Editing a minibinder against a deazaflavin-dependent oxidoreductase

The target is a nitroreductase family deazaflavin-dependent oxidoreductase.

Target sequence: MSDFNDWNSKIIDEFRAKGGKGLAQFGDALLLLHHTGARSGVERVSPLAYFDDGDRLVIVASKGGAPQNPDWFYNLKAHPDTKIEVGTETRAVRAAEIAGDDYEQTWARVTAAMPGFADYQTKTTRRIPLVALHGVE

Starting binder sequence: SEYEELKEEERLLLELGYNLKDIYAALKDKMSPQTRRELRQMIRRFRQDYERARARRLAYAAQ

The predicted pose of the binder on its target:
Amino acid sequence: MSDFNDWNSKIIDEFRAKGGKGLAQFGDALLLLHHTGARSGVERVSPLAYFDDGDRLVIVASKGGAPQNPDWFYNLKAHPDTKIEVGTETRAVRAAEIAGDDYEQTWARVTAAMPGFADYQTKTTRRIPLVALHGVE
Amino acid sequence: SEYEELKEEERLLLELGYNLKDIYAALKDKMSPQTRRELRQMIRRFRQDYERARARRLAYAAQ
């Protein structure tokens, strides 16, 4: 537990110290997602890669191609109004699952930019969810 | 309860390990070869930690 929490905390601390930029290990393409446990109510902060889709940011619930969605996906369904840290900004957002034709078009853009997610889709029969983060200011 | 604590530890280890895999998938083309190796090693370590946590939970449940 402690080594685990220490690692997550170190990435978060480095992100914040560098204004979300120039992380040697991860580049400029991480955000910090704040999410609240759907059942537990415990607040968590998770570093995630994101895709900049113009007027919204997109995060991918791939969970490495596992058969289940990640916890943060369900947490955002239960508590969609939250915040993210991007760069030096803390931004209020509303999370929404991308569906329909929007999903197909967005998946194409996401996997063109980040091909590893296409590989993950080949490992599971679930359709990997995409979640839009819309600014609410 | 002790069983619920073991279950939560197992769940957290699994979740964080997969979060690392997703970061790797998204950003590997922007990483140095050294950073890729370090992240793969870290993912492997979290898988091992998860397996140990799962074994502890199952052993507890079998009592």

Every structure and binding effect described here is predicted by computation rather than measured.

1. Which binds more tightly, the starting binder or a variant with lysine in place of Glu15 and arginine in place of Ala26? The starting binder, by a wide predicted margin, so it serves as the current lead. Its Glu15 hydrogen-bonds to the backbone of target Asp71, and its Ala26 nestles against target Met114 and Phe117. The variant cannot be placed reliably on the target. A long, charged arginine may suit that hydrophobic patch poorly, though either edit could be responsible.

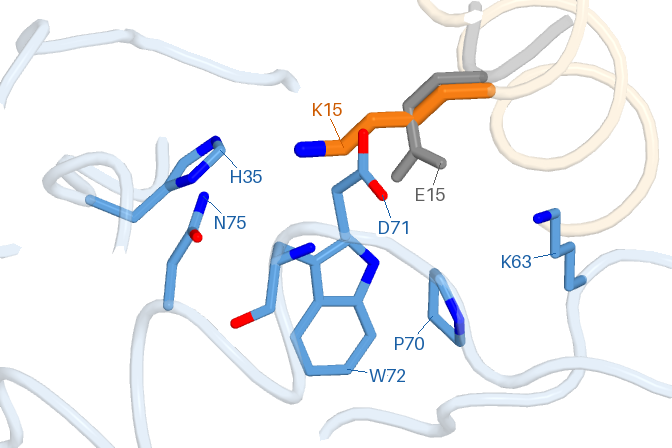
Lysine in place of Glu15, overlaid on the earlier pose near target Pro70 and Asp71, with the old side chain gray, the new one orange and target residues blue. These views use one predicted model apiece and draw its polar contacts as dashes; the discussion ignores those that don't recur across predictions.

2. Would tryptophan in place of Glu8 and tyrosine in place of Asn19 make binding weaker or stronger? Weaker, the prediction says. In the current lead, Glu8 forms a salt bridge with target Arg44, and Asn19 hydrogen-bonds to the backbone of target Pro47. Where the new rings sit is uncertain, but lost charge pairing and added bulk are both plausible costs.

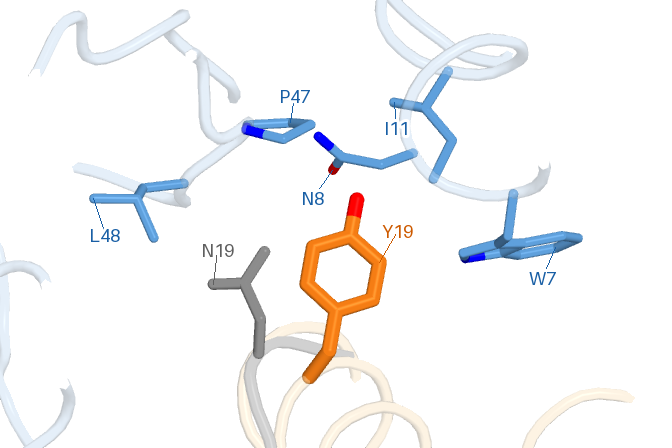
Tyrosine in place of Asn19, near target Trp7, Pro47 and Leu48.

3. Is alanine in place of Asp22 beneficial, detrimental or neutral? Detrimental to predicted binding. The binder's Asp22 hydrogen-bonds to a target loop, at Ser62 and the backbone of Lys63 and Gly64. Alanine only grazes target Ser62, Phe117 and Tyr120. Its methyl group cannot make hydrogen bonds, which probably explains the loss.

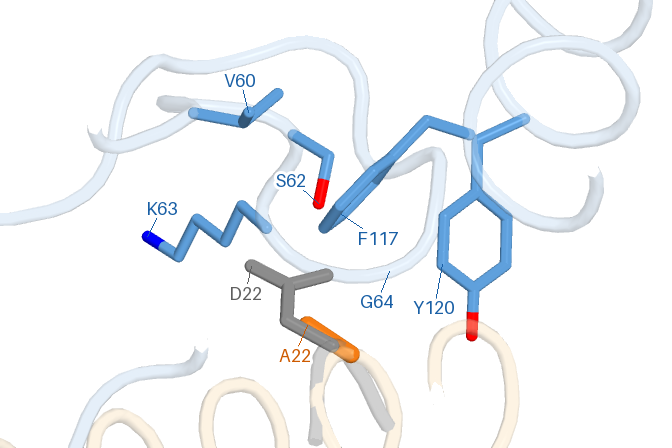
Alanine in place of Asp22, beside target Ser62, Lys63 and Gly64.

4. Does valine in place of Leu13, together with isoleucine in place of Asp22, raise binding? It doesn't; computed binding falls sharply. The current lead rests Leu13 on target Phe4 and holds the target's Ser62 loop through Asp22, while the variant has no dependable modelled position. Isoleucine gives up the polar group, and both new residues branch close to the backbone, which may also unsettle the binder's first helix.

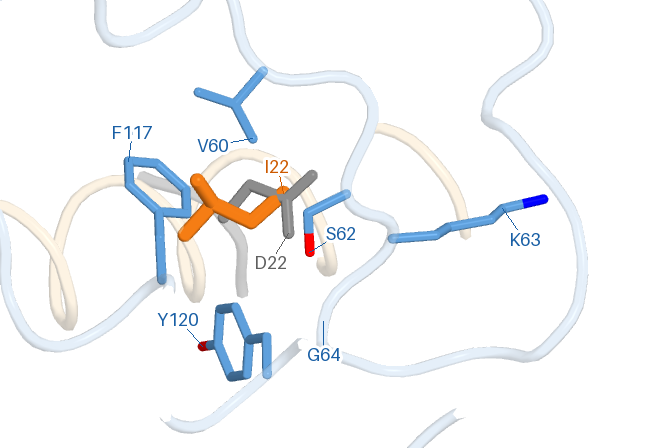
Isoleucine in place of Asp22, near target Ser62, Phe117 and Tyr120.

5. Does the binder do better with phenylalanine in place of Leu16 and lysine in place of Leu20? No, it is predicted to bind far worse. Binder Leu16 lies against target Phe4 and Asn8, and binder Leu20 against target Trp7. The new contacts are unresolved, so a rigid ring and a new charge beside this aromatic target helix both remain suspects.

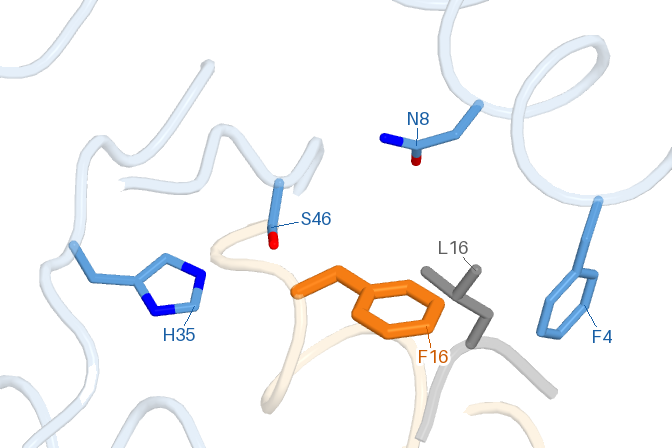
Phenylalanine in place of Leu16, overlaid on the earlier pose near target Phe4 and Asn8.

6. Do phenylalanine in place of Leu14 and aspartate in place of Glu15 strengthen binding? No, modelled binding gets weaker. Binder Leu14 has no consistent partner, whereas phenylalanine reaches target Lys63. Aspartate forms a salt bridge with that same lysine, but loses glutamate's packing and backbone hydrogen bond at target Asp71 while staying near its negative charge. Contacts with target Met1 also vanish, and the gains apparently fail to cover the losses.

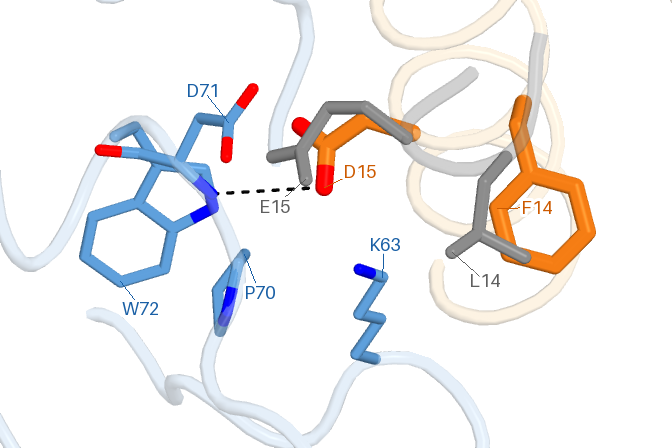
Phenylalanine in place of Leu14 and aspartate in place of Glu15, near target Lys63 and Asp71.

7. Which binds more tightly, the current lead or a variant with glutamine in place of Glu15 and leucine in place of Asp22? The current lead, and the computed gap is large. No trustworthy arrangement emerges for the variant. Glutamine removes a negative charge near target Asp71, but leucine cannot reproduce aspartate's hydrogen bonds to the target's Ser62 loop, a likely cost given the alanine result.

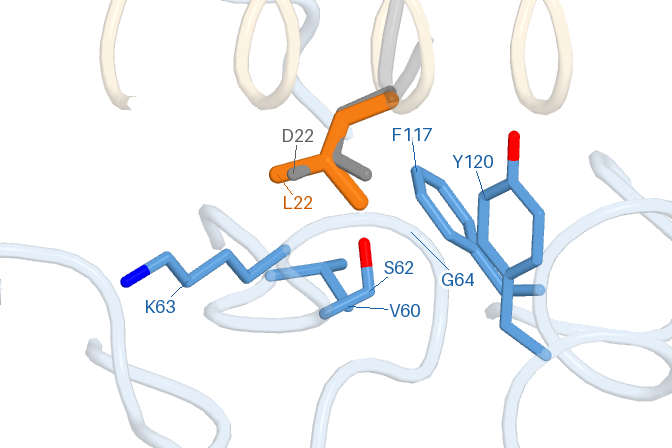
Leucine in place of Asp22, overlaid on the earlier pose beside target Ser62, Lys63 and Gly64.

8. Would tryptophan in place of Leu16 and alanine in place of Thr35 make binding weaker or stronger? Stronger, as modelled, and both edits carry forward. Tryptophan keeps leucine's contacts with target Phe4 and Asn8 and extends to target Ile12 and Pro47, although binder Asn19 loses its bond to Pro47. On the binder's second helix, Thr35 only brushes target Ala24 and Gln25, and alanine makes no lasting contact. Broader packing may help, but the two edits' effects cannot be separated.

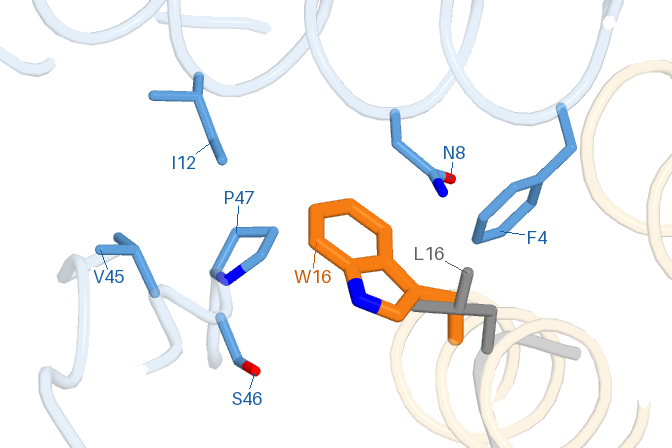
Tryptophan in place of Leu16, among target Phe4, Asn8, Ile12 and Pro47.

9. Is asparagine in place of Glu15, paired with phenylalanine in place of Leu20, beneficial, detrimental or neutral? Detrimental, by prediction. Phenylalanine meets target Ile11 more fully than leucine does. Asparagine hydrogen-bonds to target Asp71, but lacks glutamate's packing on target Pro70 and its bonds to the target backbone at Asp71 and Trp72. The shorter reach may outweigh the extra hydrophobic contact.

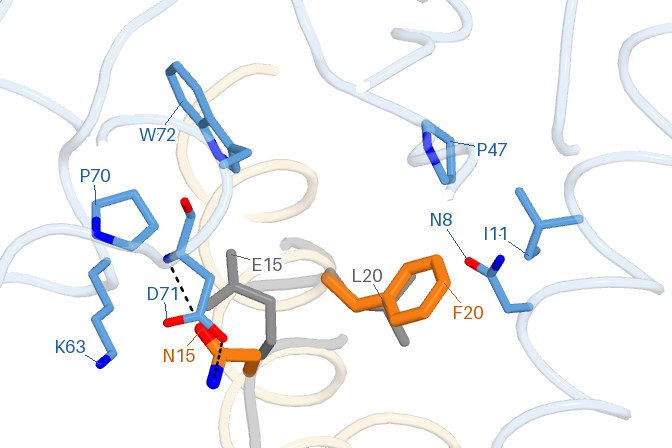
Asparagine in place of Glu15 and phenylalanine in place of Leu20, with target Ile11, Asp71 and Trp72.

10. Does arginine in place of Asn19 raise binding? It doesn't; it lowers predicted binding. Binder Asn19 leans on target Leu48. Arginine keeps that contact, adds target Ser46 and Pro47, and hydrogen-bonds to target Asn8, while binder Glu15 gains a salt bridge with target Lys63. These richer contacts do not explain the decline.

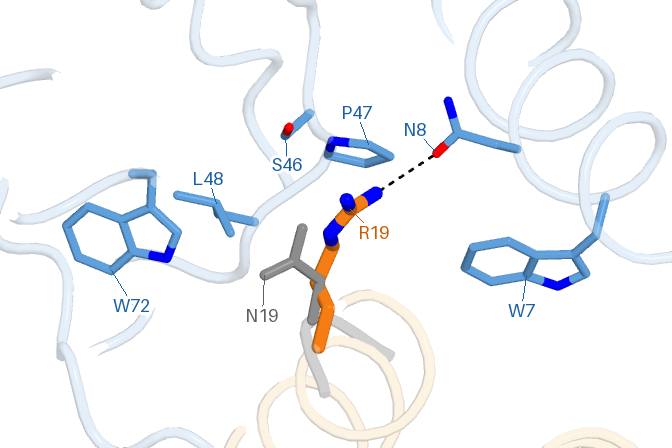
Arginine in place of Asn19, near target Asn8, Ser46, Pro47 and Leu48.

11. Does the binder do better with asparagine in place of Asp22 and valine in place of Phe46? Yes, it is expected to bind better, and this variant becomes the current lead. Asparagine trades the target's Ser62 loop for backbone hydrogen bonds to target Ala49 and Val60, and fits against target Leu48 and Phe117. Its neutral amide both donates and accepts hydrogen bonds, which may suit those strands. Valine keeps phenylalanine's contact with target Trp7 but not Phe4, and binder Asp49 gains a hydrogen bond to that tryptophan. Either edit, or both, could supply the gain.

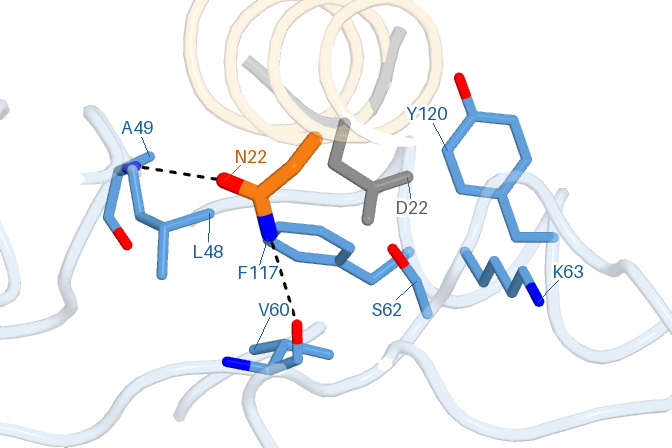
Asparagine in place of Asp22, among target Leu48, Ala49, Val60 and Phe117.

12. Do aspartate in place of Glu9 and lysine in place of Glu15 strengthen binding? No, computed binding gets much weaker. Aspartate retains glutamate's contact with target Phe4 and adds a bond to the backbone of target Met1. Lysine exchanges one like-charge neighbour, target Asp71, for another, target Arg44. Binder Asn19 also loses its hold on target Ser46 and Leu48, so repulsion and a shifted fit may both contribute.

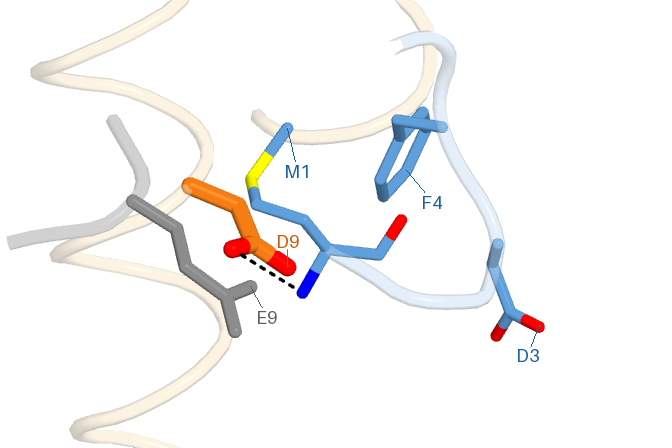
Aspartate in place of Glu9, beside target Met1, Asp3 and Phe4.

13. Which binds more tightly, the current lead or a variant with leucine in place of Trp16? The leucine variant, according to the prediction, so it takes over. Tryptophan spans target Phe4, Asp6, Trp7 and Asn8, whereas leucine touches just Phe4 and Trp7. Meanwhile, binder Glu9 gains backbone hydrogen bonds to target Asp3 and Phe4. The smaller residue may let this end of the target settle more closely, and any earlier benefit from tryptophan may have depended on the surrounding sequence.

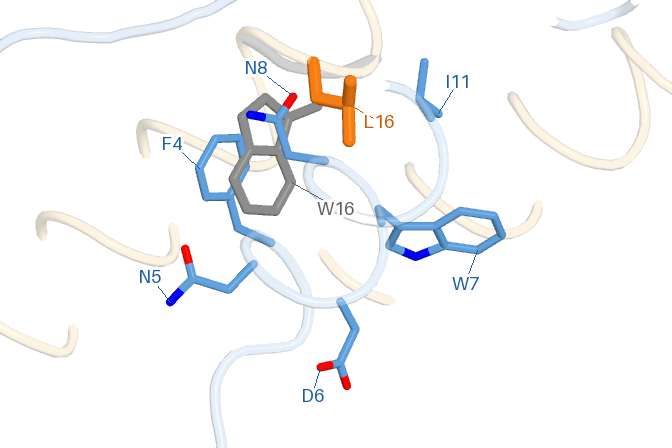
Leucine in place of Trp16, near target Phe4, Trp7 and Asn8.

14. Would glutamine in place of both Asn19 and Ala26 make binding weaker or stronger? Weaker, as computed. Binder Asn19 contacts target Leu48 and hydrogen-bonds to target Trp72, but its replacement merely skims target Ser46 and Pro47. Binder Gln26 keeps alanine's partners and adds target Ala49. Binder Asn22 loses its bonds to target Ala49 and Val60, suggesting that longer neighbours push it out of position.

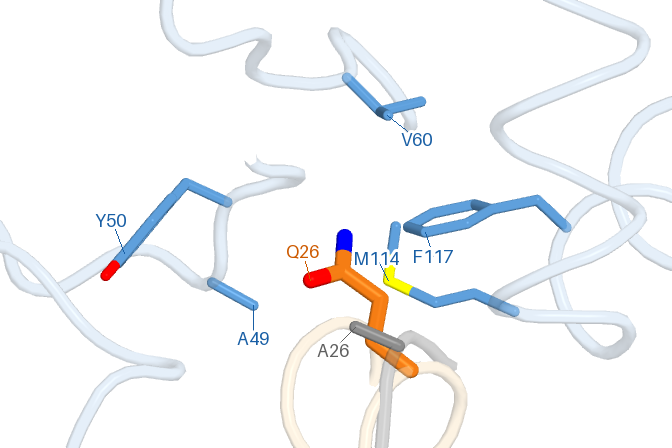
Glutamine in place of Ala26, among target Ala49, Met114 and Phe117.

15. Is histidine in place of Leu16, along with glutamate in place of Asp49, beneficial, detrimental or neutral? Detrimental to modelled binding. Histidine stays on target Trp7 and hydrogen-bonds to target Asn8, but leaves Phe4. Glutamate gives up aspartate's hydrogen bond to target Trp7 and scarcely reaches target Ser2. Binder Glu9 also loses bonds to target Ser2 and Asp3, so the pair seems to loosen this whole region.

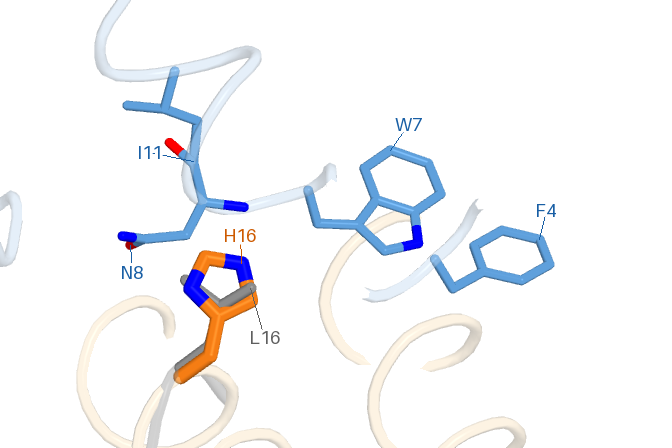
Histidine in place of Leu16, near target Phe4, Trp7 and Asn8.

16. Do lysine in place of Leu12 and leucine in place of Ala25 raise binding? They don't; predicted binding drops steeply. Lysine keeps the old contact with target Phe4 but loses target Arg44, whose charge may repel it. Binder Leu25 retains target Phe117 and Tyr120 but loses Gly116, and the backbone of binder Lys21 no longer bonds to Tyr120. Extra bulk may prop the helices apart, though neither edit is tested alone.

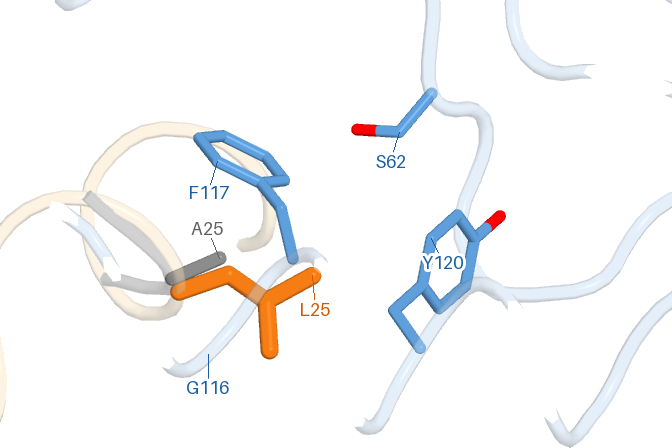
Leucine in place of Ala25, beside target Gly116, Phe117 and Tyr120.

The best design overall is variant 13, which is predicted to bind far better than the start and has a confidently modelled interface. It carries asparagine in place of Asp22, alanine in place of Thr35 and valine in place of Phe46, with position 16 back at leucine.

Final binder sequence: SEYEELKEEERLLLELGYNLKNIYAALKDKMSPQARRELRQMIRRVRQDYERARARRLAYAAQ

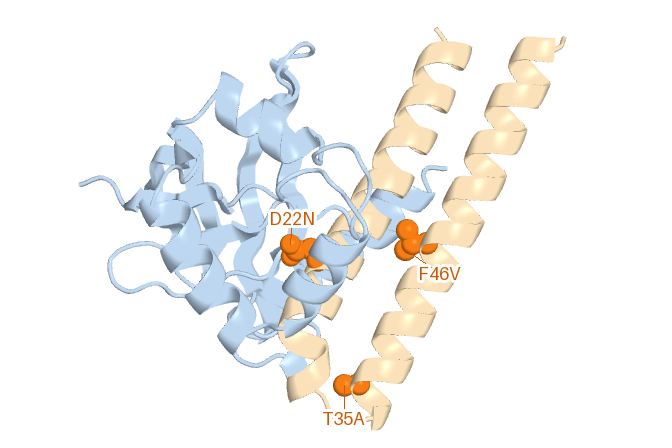
The whole final complex, with the target pale blue, the binder pale orange and the side chains that differ from the start as orange spheres.

What does this target want from a binder? The predictions favor a helix with a compact hydrogen-bonding residue at position 22. The best design uses asparagine there to reach the backbone of target Ala49 and Val60, while every variant with alanine, isoleucine or leucine there falls behind. Nearby, the binder's Asn19 is preferred over arginine, and paired edits suggest avoiding other large residues there too.

The remaining advice rests mostly on paired edits and modelled contacts. The predictions favor small alanines at binder positions 25 and 26, facing target Phe117 and its neighbours, and leucines at 12, 13 and 16 around target Phe4. The binder's Val46 and Asp49 meet target Trp7, while its untested Ile23 and Leu27 cover target Phe26. Among the binder's glutamates, Glu8 pairs with target Arg44, Glu9 holds the target's N-terminal backbone, and Glu15 bonds to the backbone of target Asp71. Despite the like charges in that last pair, every variant replacing Glu15 fares worse.

The predictions disfavor bulk around binder position 22 and positive charges in place of hydrophobic contacts. Extra contacts alone are a poor guide, since several variants gain them and are still predicted to bind more weakly.